# Mutating a minibinder against a Leptotrichia gp53-like domain

The target is the putative tail fiber protein gp53-like C-terminal domain-containing protein from Leptotrichia.

Target sequence: MGNNYVELPSGLIIQWGENYFEGLSDVPGSTLIKNINFPKIFKQRCINVQISGNYNYSDESLEVILNSSSLTKNSFTLQVMRQRGGGGDKGGFFWQAIGF

Starting binder sequence: SELEEFAAVVASSRGEELLAVRGFRRYLALYAMLLASKSRKRRRELARELRSREGSVERMRRLYRKKGVSPSFVDRSAAETRRAVERALAS

Every structure and binding outcome here comes from computation rather than experiment.

## A36Q

Binder A36, in helix 2, only grazes the target's M1 and V6. In silico, the A36Q variant's affinity improves over the starting design, making it the running best. Q36 packs on V6 and hydrogen-bonds to the backbone of target Y5. The longer side chain probably helps by reaching a strand backbone that alanine's methyl group cannot engage.

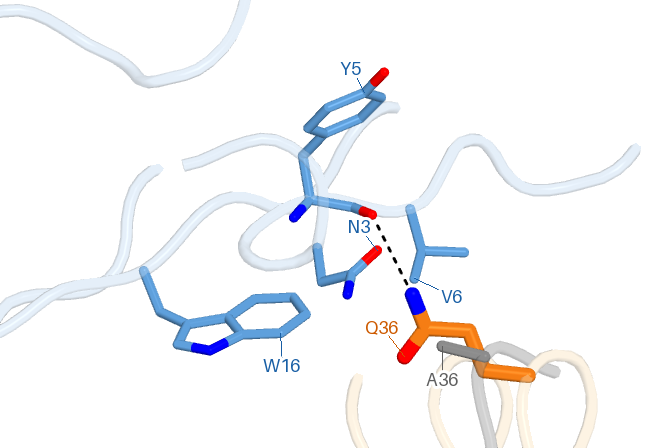
A36Q beside target N3, Y5, V6 and W16, with the old side chain gray, the new one orange and target residues blue. The close-ups each come from a single predicted structure, whose polar contacts are dashed; a bond that most other predictions lack is treated as absent in the text.

## R25I+L28W

Further back along helix 2, R25 hydrogen-bonds to target N48 and Q96 and packs on Q50 and I98, while L28 rests on target L8. With R25I+L28W, predicted binding drops, so the running best stands. I25 packs on N48, Q50 and I98 without hydrogen bonds, and W28 lies against L12, I14 and I98. Binder Y31 loses target P9, although other contacts form. Either mutation could be responsible.

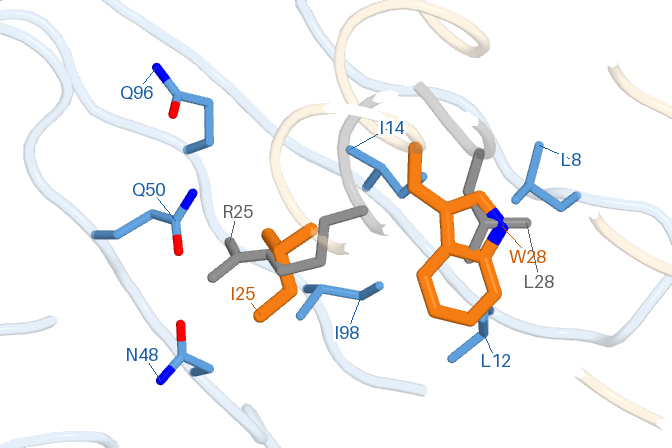
R25I+L28W among target L8, L12, I14, N48, Q50, Q96 and I98.

## L3M+E4D

In helix 1, L3 packs on target G11, L12 and F100, and E4 lies against F100 while forming a salt bridge with target R45. With the running best as the baseline, L3M+E4D lowers predicted affinity and is discarded. M3 loses G11, and the shorter D4 keeps the salt bridge but leaves F100. Preserving the charge is apparently not enough when packing thins at both positions.

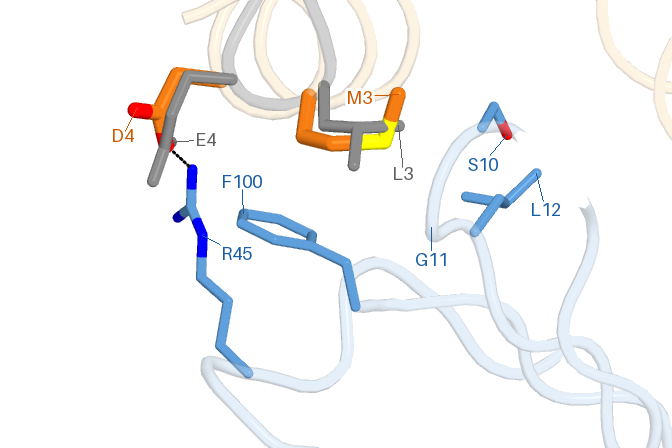
L3M+E4D with target S10, G11, L12, R45 and F100.

## L3E+R25L

This variant changes both L3, on the target's G11, L12 and F100, and R25, the partner of target N48 and Q96. Its computed affinity declines sharply, and neither mutation is kept. E3 touches only F100, L25 packs without hydrogen bonds, and the salt bridge from binder E4 to target R45 disappears. A carboxylate on a nonpolar patch and a leucine among amides are both plausible liabilities.

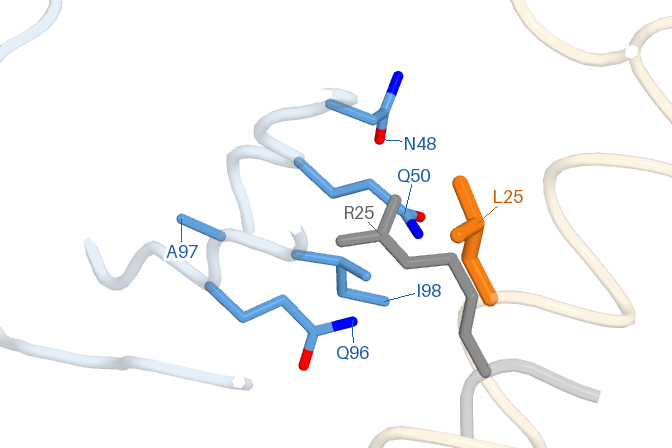
R25L with target N48, Q50, Q96, A97 and I98.

## R25Y

Here R25 alone changes, at its site among target N48, Q50, Q96 and I98. Binding falls with R25Y, per the model, and arginine stays. Y25 packs on Q50 and I98 but makes none of arginine's hydrogen bonds. A rigid ring probably takes up room among these polar groups without satisfying them.

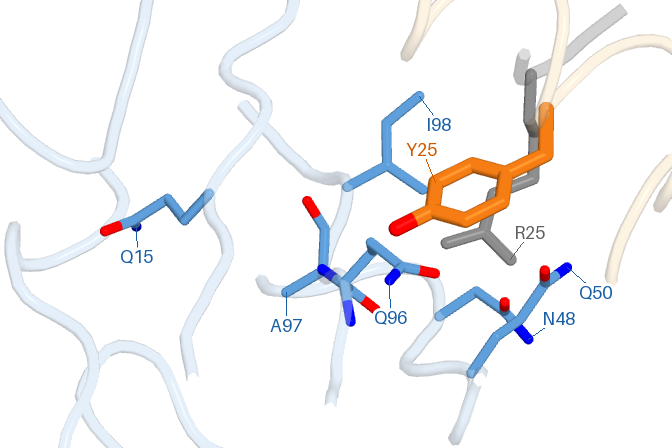
R25Y with target Q15, N48, Q50, Q96, A97 and I98.

## F6H+Y31N

Binder F6, in helix 1, packs on target L12, I47 and I98, and Y31, in helix 2, covers target L8 and P9. Against the running best, F6H+Y31N greatly lowers predicted affinity and is dropped. The binder can no longer be placed reliably, so there are no new contacts to interpret. Making two contacts with a hydrophobic surface more polar is the likely cause, though their shares cannot be separated.

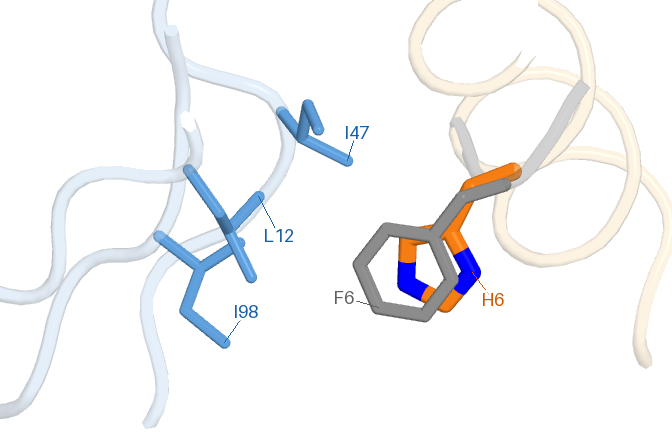
F6H at the site formed by target L12, I47 and I98.

## L3K

This time L3, against target G11, L12 and F100, is mutated by itself. In silico, the L3K variant's affinity declines, and leucine is retained. K3 touches the same three residues, so the contacts alone do not explain the loss. Perhaps a flexible, charged chain fits this nonpolar patch less well than a compact leucine.

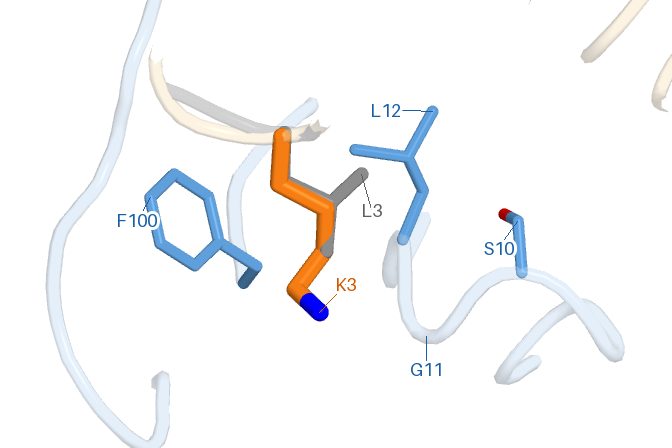
L3K with target S10, G11, L12 and F100.

## R22Q

R22, in helix 2, just brushes target Q50. With R22Q, modelled binding holds about steady, and the running best is unchanged. Q22 is equally peripheral, although binder R25 stops packing on Q50. The charge at position 22 seems to contribute little.

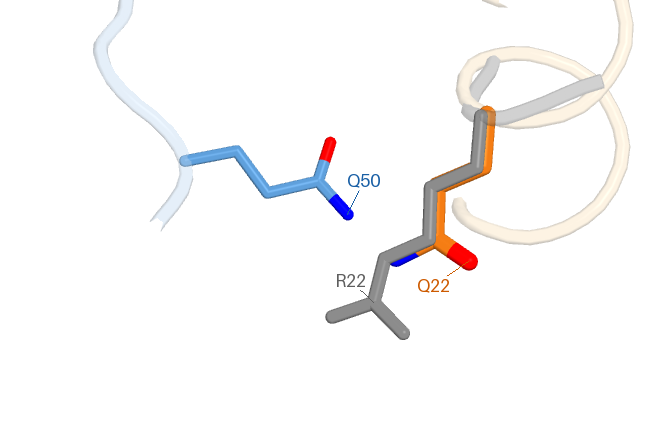
R22Q near target Q50.

## L3F+R22M

These mutations replace L3, on target G11, L12 and F100, and R22, at the fringe of target Q50. Relative to the running best, L3F+R22M cuts predicted affinity substantially and is set aside. F3 keeps leucine's partners, M22 finds no stable contact, and binder R25 again loses Q50. These small changes hardly account for the drop. Since position 22 tolerates glutamine, the ring at position 3 is a suspect, but it is not tested alone.

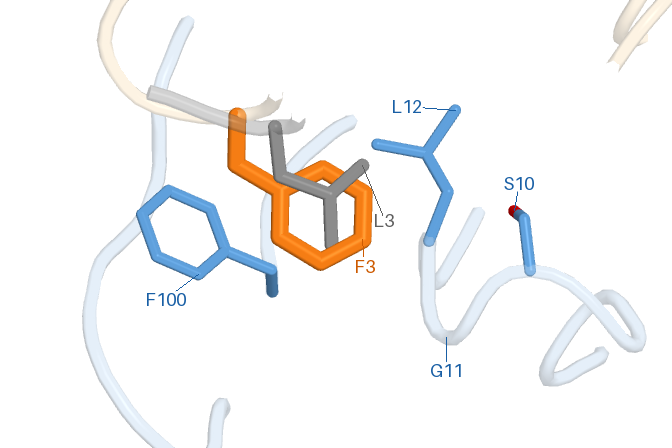
L3F with target S10, G11, L12 and F100.

## L28W

L28, which packs on target L8, now changes without a mutation at position 25. The variant's computed affinity declines steeply, so leucine stays. W28 keeps L8 and adds target L12 and I98, yet the extra contact brings no benefit. The indole may be too large to let helix 2 settle against the strands.

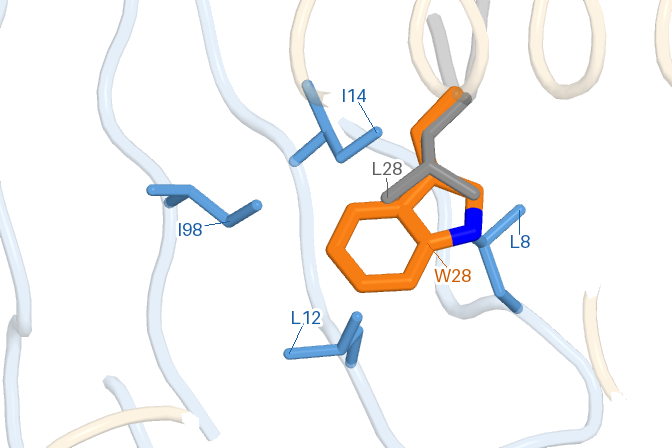
L28W with target L8, L12, I14 and I98.

## A29F+A32L

In helix 2, A29 lightly touches target I14 and Q96, and A32 packs on target V6. With A29F+A32L, binding drops heavily, per the model, and both alanines remain. No dependable arrangement of the complex emerges. Enlarging two residues a turn apart may overfill the interface, though one alone could be at fault.

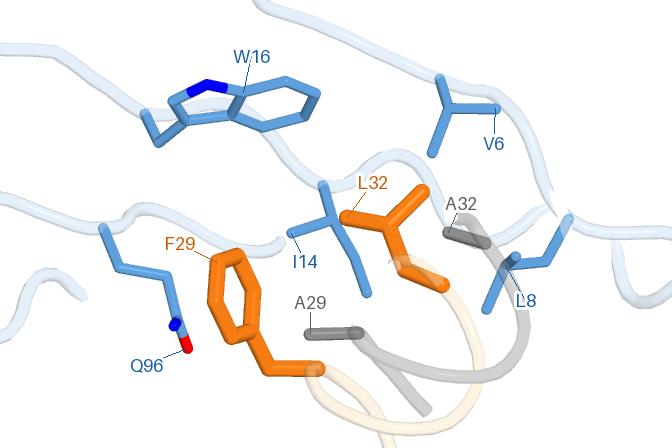
A29F+A32L at the site of target V6, L8, I14, W16 and Q96.

## A7W

Binder A7, in helix 1, sits on target I47. Compared with the running best, A7W lowers predicted affinity and is not adopted. W7 packs on I47 and R45, but binder E4 loses its salt bridge to R45 and binder L28 loses target L8. The ring probably gains its contact by disturbing that ion pair.

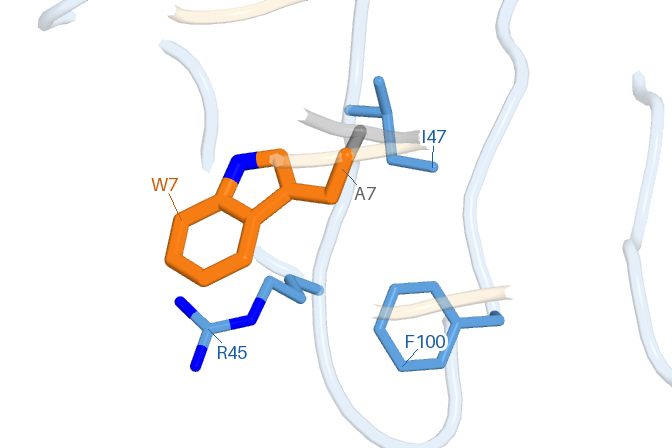
A7W with target R45, I47 and F100.

## R25S

R25 still hydrogen-bonds to target N48 and Q96 and packs on Q50 and I98. In silico, the R25S variant's affinity improves, and it becomes the running best, retaining A36Q. S25 hydrogen-bonds to Q96 through its own backbone, and binder R26 now bonds to Q96 too. Binder L28 moves from target L8 to I98, while Y31 loses target P9.

Arginine's hydrogen bonds are thus dispensable. A small polar residue may let the helix reseat and keep the target's amides satisfied, which the larger, greasier replacements seem unable to do.

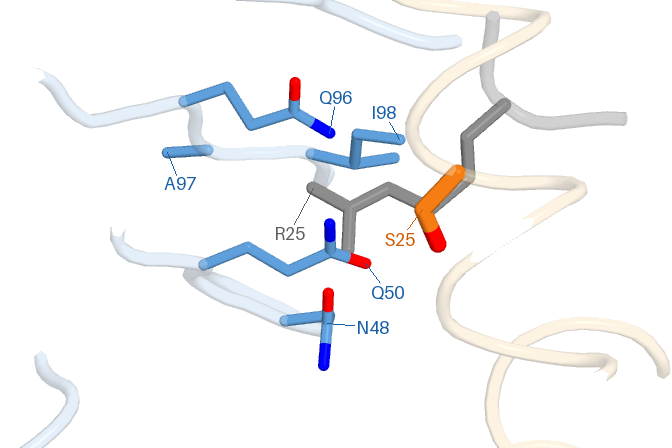
R25S with target N48, Q50, Q96, A97 and I98.

## S25T

S25 meets the target through its backbone hydrogen bond to Q96. With S25T, predicted binding is about level, and serine is kept. T25 preserves that bond, adds one to target Q50 and packs on I98. The additions bring no clear gain, suggesting that being small and polar matters more here than the exact partners.

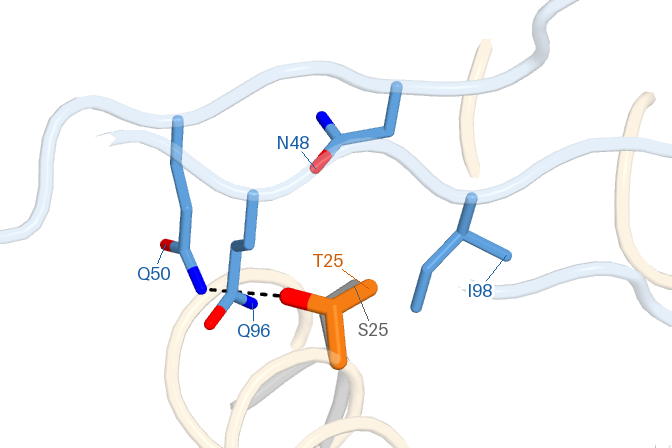
S25T with target N48, Q50, Q96 and I98.

## E4P+A7F

Binder E4 pairs with target R45 and packs on F100, while A7 rests on target I47. Taking the running best as the baseline, E4P+A7F severely lowers predicted affinity and is discarded. The binder's position becomes uncertain. Proline removes the charge and may distort helix 1, while phenylalanine adds bulk where tryptophan already fares poorly, so both could contribute.

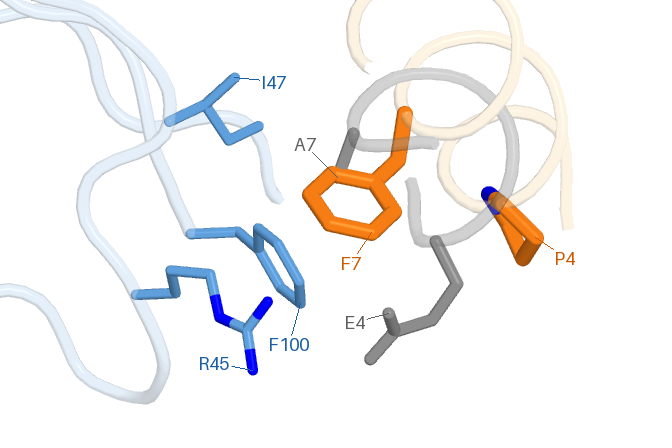
E4P+A7F at the site of target R45, I47 and F100.

## A29I+M33F

In the running best, A29 packs on target Q96 and M33 on target W16. The A29I+M33F variant's computed affinity improves, and both mutations are carried forward. I29 spans Q50, Q96 and I98, and F33 packs on W16. Binder S25 trades its bond to Q96 for one to N48, and F73, in helix 4, reaches target L12. Isoleucine may fill space opened by R25S, and phenylalanine offers W16 an aromatic partner, but neither can be credited individually.

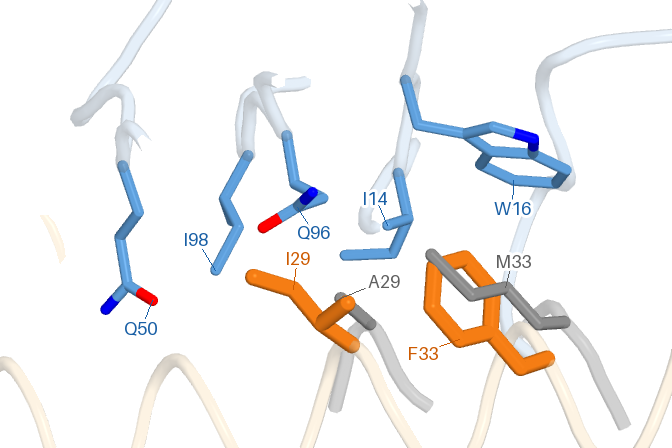
A29I+M33F with target I14, W16, Q50, Q96 and I98.

## The final design

The best design overall carries R25S+A29I+M33F+A36Q. It is predicted to bind far better than the starting design, with a confidently modelled interface.

Final binder sequence: SELEEFAAVVASSRGEELLAVRGFSRYLILYAFLLQSKSRKRRRELARELRSREGSVERMRRLYRKKGVSPSFVDRSAAETRRAVERALAS

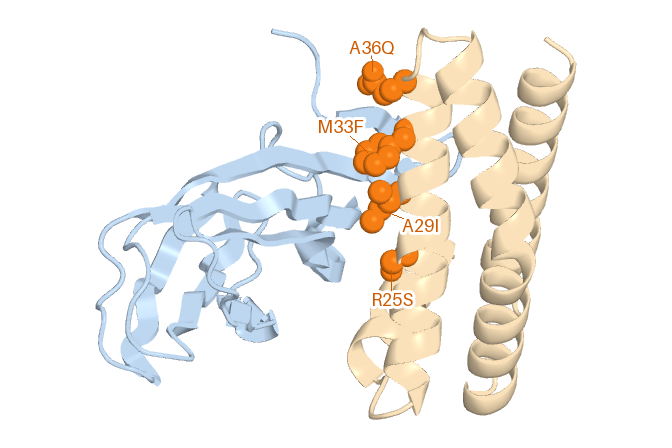
The final complex, with the target pale blue, the binder pale orange and the mutated side chains as orange spheres.

## What this target wants from a binder

The predictions favor two helices packed closely against a largely hydrophobic face of strands. Helix 1 does best as it starts: leucine at position 3 against target G11, L12 and F100, glutamate at 4 paired with target R45, and F6, A7 and V10 around target I47.

On helix 2, they favor serine or threonine at position 25, beside the target's N48, Q50 and Q96, and leucine at 28. The pair I29 and F33 covers target I98 and W16, and glutamine at 36 reaches the backbone of target Y5. Binder Y31 and A32 stay on target L8 and I14, while position 22 accepts either arginine or glutamine.

The modelled losses argue against charge at position 3, large rings at 7, 25 and 28, and making positions 6 and 31 more polar together. Extra contact is not enough in itself: added bulk appears to pay only where there is room for it.